# An antibody Fv against a CopC domain-containing protein

The target is a CopC domain-containing protein: MFKTILTLLFIFYANISFSHSQLTDILPKNNIVYTKKPPKIELTFRSKVKLIKIDLNRKSGETKNIKLNLNSYKERTKKFTLPMPNITSGKYEIFWRALSPDGHIIKGKSVFEVK

The starting Fv, with VH and VL each numbered sequentially: VH: EVQLVESGGGLVQPGGSLRLSCAASGFDSNVFSDNWVRQAPGKGLEWVGEIRKRGKSITTHYAESVKGRFTISRDDSKNSLYLQMNSLKTEDTAVYYCARMSLLEDDDGQLHDVFDPWGQGTTVTVSS VL: DIVMTQTPLSLSVTPGQPASISCKSSQSLDESYAYEDINWVLQKPGQSPQRLIYEASNRFSGVPDRFSGSGSGTDFTLKISRVEAEDVGVYYCMQIESLPTFGQGTKLEIK

A model of the two together, with the target as the first chain:
């Protein structure tokens, strides 16, 4: 029983670590408050992925979903650089989904604020 | 463009078995899963189950009403989906459709989950 | 499972008049993604289901603009601004957020 519990916990940790390690960097930085609008949204992955969805969502005041344009990224790549839309002060979330090299969907979010 | 064509329907007695096939023509790299959906006479649509291939892993899921009796499989070399139906009951009488969950690209280059395309259906009748 | 509930179960509409179909989910859809994973399909008499709307409000290519979808959370609506004879059939909402489930269907008839 104790060995079985440790094995299940290790498998669980390994799966979480693998998912987390796919995204290696994101701009705007997660949980940062900016005094000026960041100029870009940038995602960097450990391996080549197909970025399939990315949205910028306003979370303060009137909620708004802004779909970002991915037409320049038809091929798998490690780094995606997108211009920041014309946004105002507020709290924002970035949602993204990607296909990993083995066909798994990976996903995440990041939050930032513009004063 | 992908087309799905079901076959293998027919008349079978309660407790019997039947195997349905769904042949796909064309290639689509944006497919998440292959699905079976059924429609009993005069009734609505009921999802039966799915098979999804993620790299080398294969997973299946089934509606509670068919779990343990139905098995979904796939032959990639023939681009074909199968539904093995065992221990058939009269309530399994339906038109059976294959359908795909796939990714639709929009004008911004984003991909969206959609339940498309659908096959034409094959009729299974379970009657004594 | 997420239960989808459609109202009404049948509609009889004079040609050229609007129609509205409601679909309610037992759970909020797309809570983690800011997307509504609901599709609308039409099954014309004697035919297989055909696509109409994805993500609550987006028309598939080739779907006339008299069809519109709306809603979020648990409440979704399909509207036909002016019903035509070719619109007869059974309309289903379905969610694909988790294992797919369908509404009971709404039969649209012309009177």
């Amino acid at each position: 029983m104790f060995k079985t519990i440790l094995t299940l916990l290790f498998i669980f940790y390994a799966n979480i670590s693998f998912s987390h390690s796919q995204l290696t960097d994101i701009l705007p930085k997660n949980n940062i408050v900016y005094t000026k609008k960041p100029p870009k949204i940038e995602l960097t992955f450990r391996s080549k992925v197909k970025l399939i969805k990315i949205d910028l969502n306003r979370k303060s005041g009137e909620t708004k979903n802004i779909k970002l344009n991915l037409n320049s990224y038809k091929e798998r790549t490690k780094k995606f650089t997108l211009p920041m839309p014309n946004i105002t002060s507020g709290k924002y979330e970035i949602f993204w989904r990607a296909l990993s090299p083995d066909g798994h969907i990976i996903k995440g979010k990041s939050v930032f604020e513009v004063k | 463009e992908v087309q799905l064509v079901e076959s293998g329907g027919g008349l079978v007695q309660p407790g019997g078995s039947l195997r349905l096939s769904c042949a796909a023509s064309g290639f689509d790299s944006n497919v998440f899963s292959d699905n079976w959906v059924r429609q009993a006479p005069g009734k609505g649509l009921e999802w039966v189950g799915e098979i999804r291939k993620r790299g080398k892993s294969i997973t299946t899921h089934y509606a509670e009403s068919v779990k343990g009796r139905f098995t979904i499989s796939r032959d990639d070399s023939k681009n074909s989906l199968y539904l093995q139906m065992n221990s058939l009951k009269t309530e399994d009488t339906a038109v059976y459709y294959c359908a795909r969950m796939s990714l639709l690209e929009d004008d911004d280059g984003q991909l969206h989950d959609v339940f498309d395309p659908w096959g034409q259906g094959t009729t299974v009748t379970v009657s004594s | 499972d997420i239960v989808m509930t459609q109202t009404p179960l049948s509609l009889s509409v004079t040609p050229g008049q609007p129609a509205s179909i409601s679909c309610k989910s037992s759970q909020s859809l797309d809570e983690s993604y800011a997307y509504e994973d609901i599709n609308w399909v039409l099954q014309k008499p004697g035919q297989s289901p055909q696509r109409l709307i994805y993500e609550a409000s987006n028309r598939f290519s080739g779907v006339p603009d008299r069809f519109s979808g709306s809603g979020s959370g648990t409440d979704f609506t399909l509207k036909i601004s002016r019903v035509e004879a070719e619109d007869v059939g059974v309309y289903y909402c379905m969610q694909i957020e988790s294992l797919p489930t369908f509404g009971q269907g709404t039969k649209l008839e012309i009177k």

All structures and binding effects described here are computed predictions, and none has been measured.

## CDR-H3 and the target's basic residues

The first trial makes the double swap VH H112W/D113W in CDR-H3, and computed binding drops sharply. In the starting design, VH H112 rests against target K53 and VH D113 forms a salt bridge with target R97. With two tryptophans, the Fv cannot be placed reliably on the target. Adjacent bulky rings may crowd the site, but neither can be blamed alone. The starting design remains the current lead.

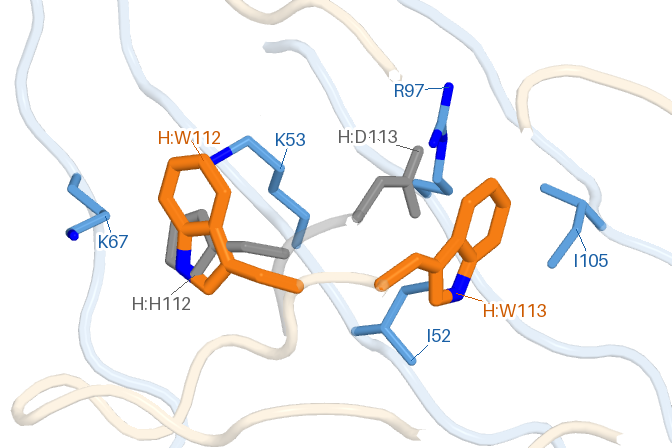
VH H112W/D113W near target I52, K53, K67, R97 and I105, with old side chains in gray, new ones in orange and target residues in blue. These views use one predicted model apiece and draw its polar contacts as dashes; some don't hold up in repeat predictions, and the text doesn't count them.

With VH D106N, the modelled interface deteriorates. The aspartate pairs with target K67, whereas the similarly sized but neutral asparagine finds no lasting partner. Neighbouring VH D107 and D108 also lose hydrogen bonds to target N69, L70 and N71, although some contacts form elsewhere. The charge probably helps hold this stretch of loop in place, and the aspartate stays.

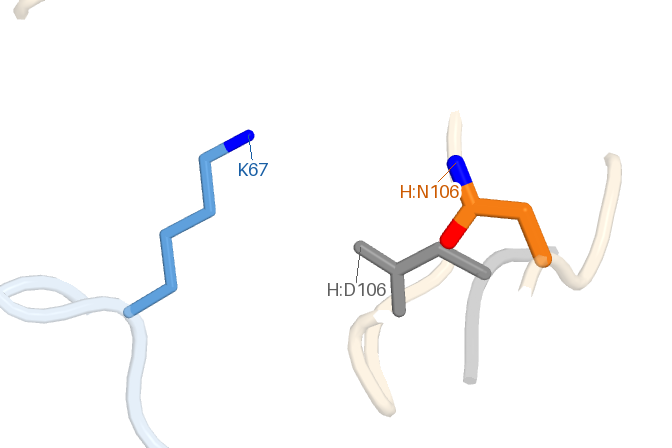
VH D106N beside target K67.

## CDR-H2 and the target loop at D102

VH G55A leaves computed binding about the same. Glycine makes a backbone hydrogen bond with target D102, while alanine only grazes target P101 and D102. That bond appears to contribute little, and the swap is not kept.

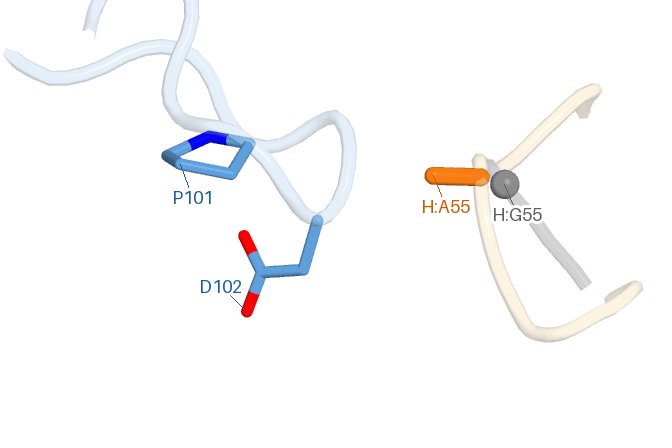
VH G55A near target P101 and D102, with the old binder overlaid on the new pose.

## The CDR-H3 tip and CDR-L2

The next trial, VH D108Y, raises computed binding. Aspartate donates little surface but hydrogen-bonds to target N69; tyrosine instead lies against target K67 and N69, preserving the backbone bond to target L70. A broad ring can cover the hydrocarbon part of a lysine, which plausibly outweighs both the lost hydrogen bond and a lost contact between VL Y33 and target K107. This variant becomes the current lead.

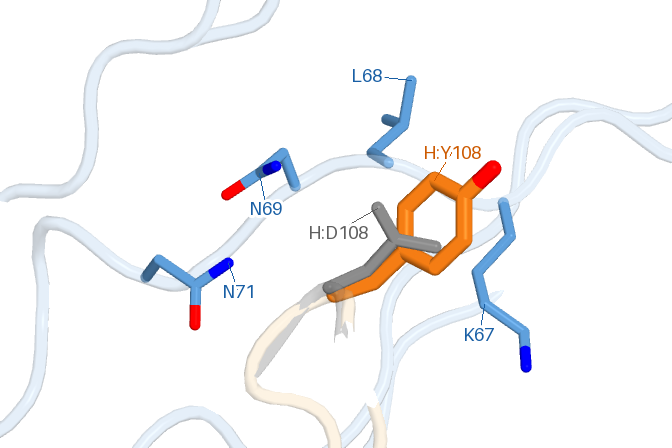
VH D108Y with target K67, L68, N69 and N71.

When VH G109N is combined with VL E55Y in CDR-L2, computed binding goes down. The asparagine touches target L70 and N71 but lacks glycine's backbone bond to the latter. The tyrosine replaces a salt bridge to target K53 with packing and a hydrogen bond to target D55. Elsewhere, VL gains salt bridges to target R97 and K107, while VH loses its bridge to target K74 and a contact with target K53. Either swap could be responsible, and both are dropped.

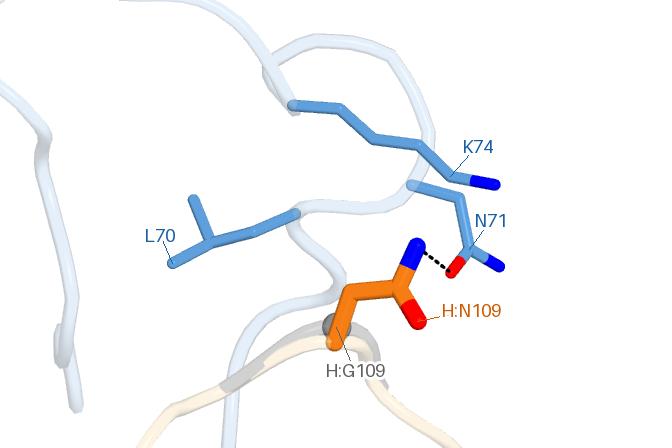
VH G109N with target L70, N71 and K74.

Under VH Y108K/Q110D, the modelled interface deteriorates severely, and no dependable bound arrangement emerges. In the current lead, VH Q110 nestles among target K53, K67 and L70 and hydrogen-bonds to the backbone of target I54 and L68. Aspartate is shorter and lacks the amide's hydrogen-bond donor, while the lysine replaces a ring with a positive charge near target K67. Both changes could plausibly do harm, and neither is kept.

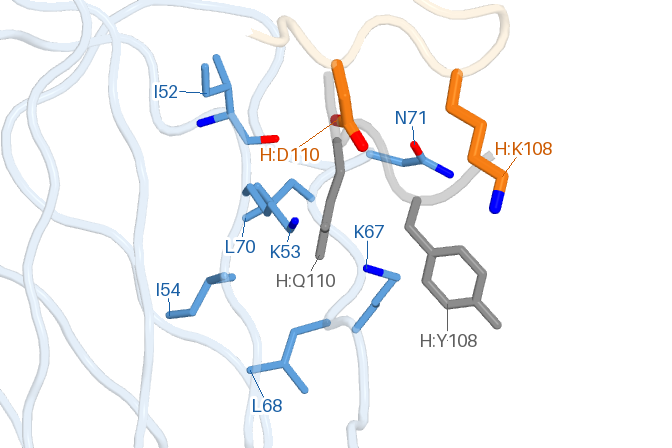
VH Y108K/Q110D among target K53, I54, K67, L68 and L70.

## CDR-L1, CDR-H1 and the middle of CDR-H3

VL E36L, in CDR-L1, makes no appreciable difference to computed binding. Neither glutamate nor leucine engages the target consistently in this setting, although VH H112 loses its contact with target K53. The current lead stands.

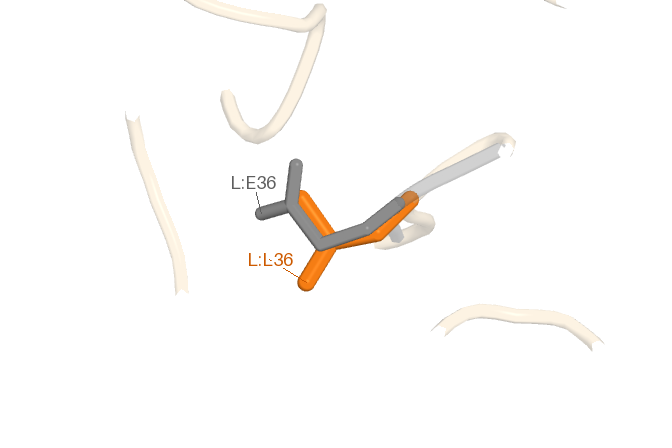
VL E36L, with the old binder overlaid on the new pose and no target residue close enough to draw.

Computed binding goes up with VH F32L, in CDR-H1. The phenylalanine touches target I105 in the starting model but has no persistent contact in the current lead, and the smaller leucine has none either. The contacts therefore do not explain the gain. The swap is carried forward.

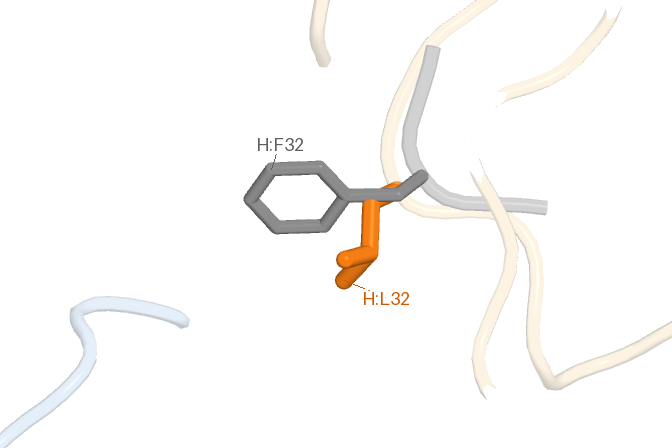
VH F32L, with no target residue within drawing range.

Back in CDR-L1, VL Y35W leaves the modelled interface about as good as before. Tyrosine leans on target K53 and F95. Tryptophan also reaches target D55, W96 and R97 and hydrogen-bonds to that aspartate, while VL S32 gains a bond to the arginine. The wider footprint brings no predicted advantage, so the tyrosine remains.

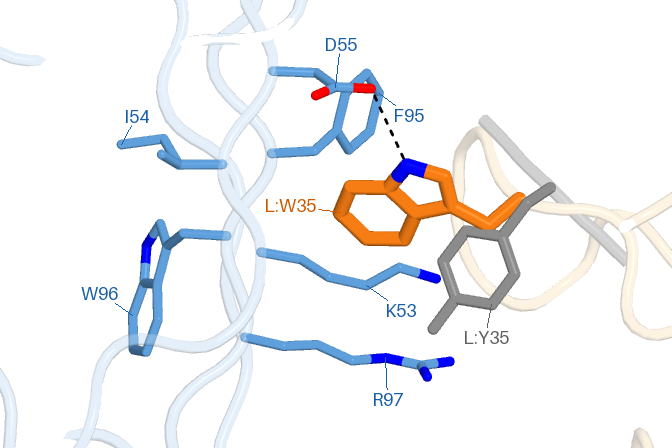
VL Y35W against target K53, D55, F95, W96 and R97.

Pairing VH Q110L with VL S32Y sends computed binding steeply down, leaving no trustworthy model of the complex. The serine has no stable target contact in the current lead, whereas the glutamine bonds to the backbone of target I54 and L68, as a leucine side chain cannot. Both trials that replace VH Q110 fare very badly, which suggests that its amide is an anchor, though neither tests it alone. The pair is discarded.

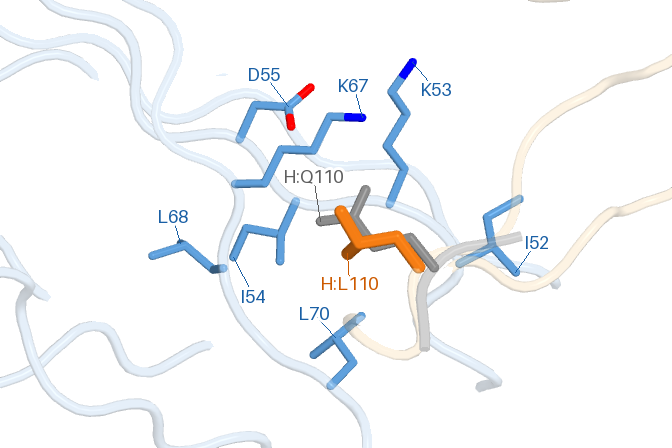
VH Q110L among target K53, I54, D55, K67, L68 and L70.

With VH G109S, computed binding holds steady and the current lead is unchanged. Serine preserves the backbone bond to target N71, touches target L70 and N71, and adds hydrogen bonds to target N71 and K74. A small side chain evidently fits, but its new bonds may only repay the cost of shedding water.

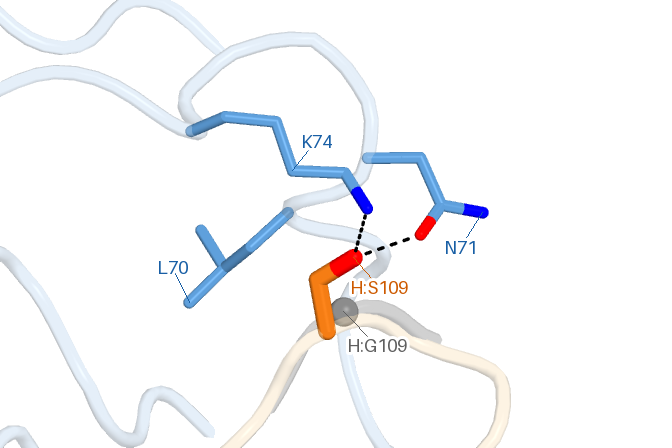
VH G109S beside target L70, N71 and K74.

The CDR-L1 swap VL E31Q neither improves nor worsens the modelled interface. Glutamate has no regular partner on the target, and the glutamine variant gains a bond from its backbone to target K107. That bond seems to add little, and the swap is set aside.

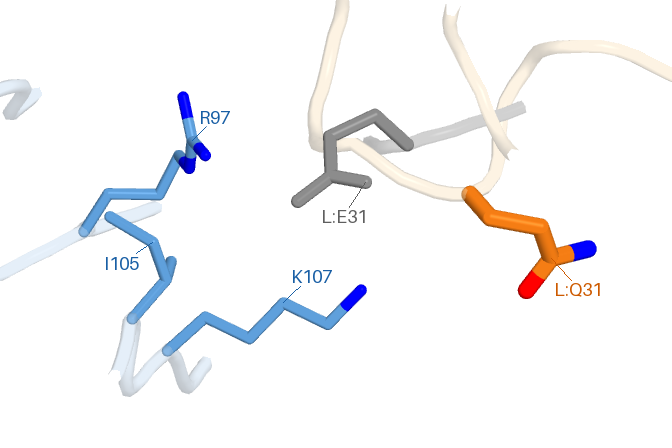
VL E31Q near target R97, I105 and K107.

## The target's strands around I52, F95 and I105

The modelled interface improves with VH D113I, in CDR-H3. The salt bridge to target R97 gives way to hydrophobic contact with target I105. In addition, VH L32 now meets target L99, VH L111 meets target K50, and VH R54 bonds to the backbone of target G103. A branched nonpolar side chain may seat the Fv better on these strands than a charge that is costly to dehydrate. This variant becomes the current lead.

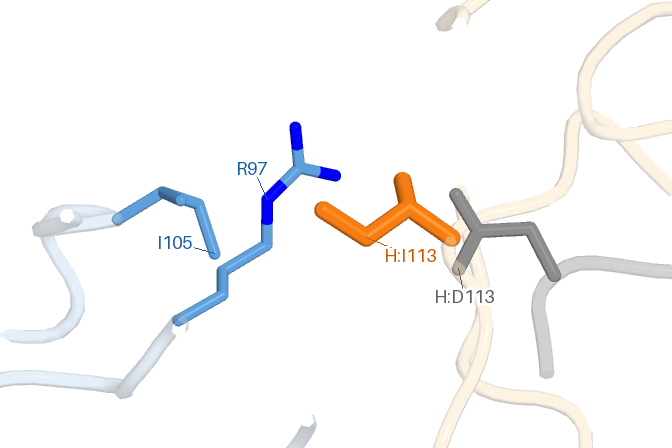
VH D113I with target R97 and I105.

After VL Y35V, computed binding is essentially unchanged. Valine gives up the tyrosine's contacts with target K53 and F95 and its hydrogen bond to target D55. Since both a larger and a smaller residue prove neutral, this position probably contributes little. The swap is not adopted.

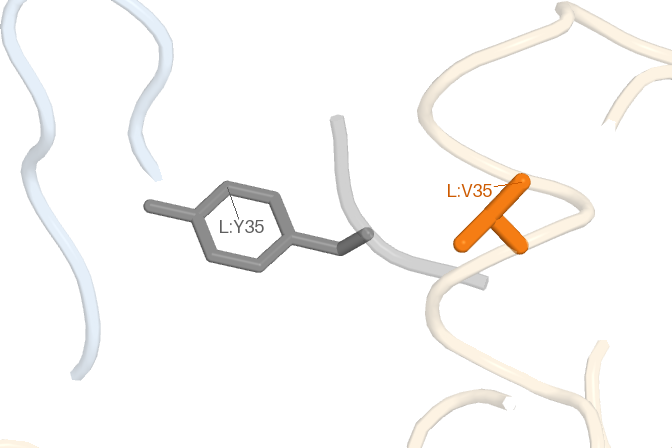
VL Y35V, with the old binder overlaid on the new pose and no target residue near enough to show.

VH R54Y/L111Y, spanning CDR-H2 and CDR-H3, also leaves computed binding level. The arginine's contacts with target G103 and H104 are exchanged for a ring lying across target L99, P101, D102 and G103. VH Y111 keeps the leucine's contacts with target K50 and I52, including the backbone bond to the latter. Added packing on target I52 and I105 may offset hydrogen bonds lost at target D55 and D102. The current lead stays.

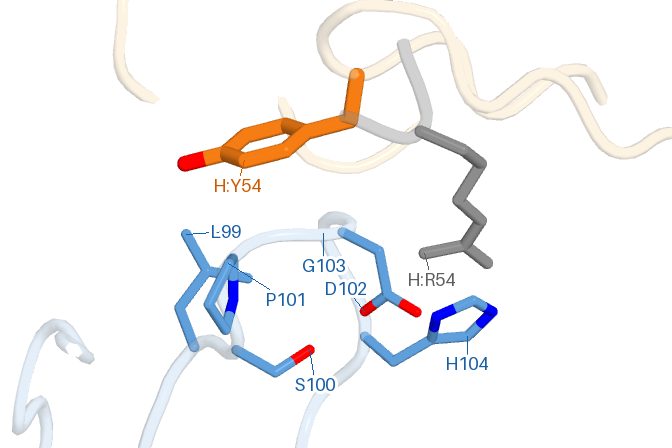
VH R54Y beside the target stretch from L99 to H104.

Tried alone, VH L111Y has no clear effect on computed binding and is not taken up. Like leucine, the tyrosine sits against target K50 and I52 with the backbone bond intact. VL E36 gains a salt bridge to target K53, while VH Q110 loses a hydrogen bond to target D55. The similar outcome implies that VH R54Y contributes little in the preceding trial.

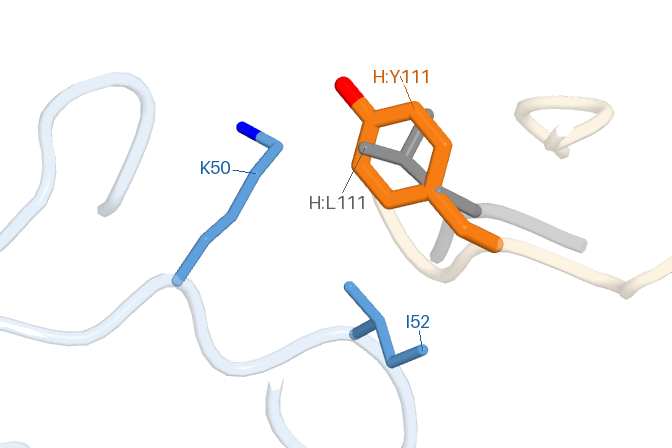
VH L111Y against target K50 and I52.

When VH L111Y is joined by VL E36L, computed binding goes up. The tyrosine again preserves the contacts at target K50 and I52. VL L36 settles against target K53, F95 and R97, where the current lead's glutamate makes no lasting contact. VH L103 reaches target I52 and VL Y33 bonds to target N57 and E93, while VL Y35 leaves target K53 and F95.

Because VH L111Y alone is neutral on the same lead, the VL leucine appears to make the difference, perhaps by covering the phenyl ring and the hydrocarbon stems of the basic residues. Yet VL E36L is neutral on an earlier lead, so its benefit probably depends on VH Y111 or on the swaps adopted in between. Both swaps are kept.

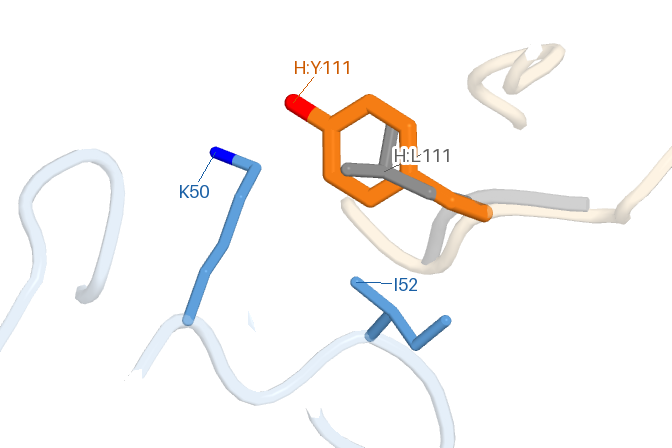
VH L111Y, from its pairing with VL E36L, beside target K50 and I52.

## The interface as a whole

The best design overall carries VH F32L/D108Y/L111Y/D113I and VL E36L. Its computed binding is far above that of the start, and its interface is predicted with confidence.

Its sequence is: VH: EVQLVESGGGLVQPGGSLRLSCAASGFDSNVLSDNWVRQAPGKGLEWVGEIRKRGKSITTHYAESVKGRFTISRDDSKNSLYLQMNSLKTEDTAVYYCARMSLLEDDYGQYHIVFDPWGQGTTVTVSS VL: DIVMTQTPLSLSVTPGQPASISCKSSQSLDESYAYLDINWVLQKPGQSPQRLIYEASNRFSGVPDRFSGSGSGTDFTLKISRVEAEDVGVYYCMQIESLPTFGQGTKLEIK

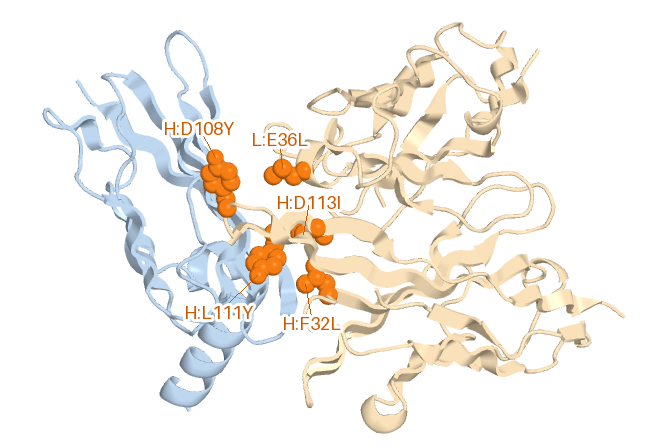
The whole final complex, with the target in pale blue, the binder in pale orange and side chains that differ from the start as orange spheres.

The predictions favor an interface carried by CDR-H3. They support glutamine at VH 110 for bonding to the target backbone, an acid at VH 106 facing target K67, and an aromatic ring at VH 108 over target K67 and N69. VH E105 pairs with target K74, though it is never varied. Glycine or serine suits VH 109, and leucine or tyrosine suits VH 111.

Although this target surface is rich in lysine and arginine, acids are not preferred everywhere. The models favor isoleucine at VH 113 against target I105, leucine at VH 32 near target L99 and, alongside the other retained swaps, leucine at VL 36 on target K53, F95 and R97.

The predictions argue against neutralizing VH D106, placing tryptophans at both VH 112 and 113, or combining VH G109N with VL E55Y. Replacing VH Q110 also looks risky, on the evidence of paired swaps. Extra contacts at VL 31, VL 35 or VH 54 do not by themselves raise computed binding.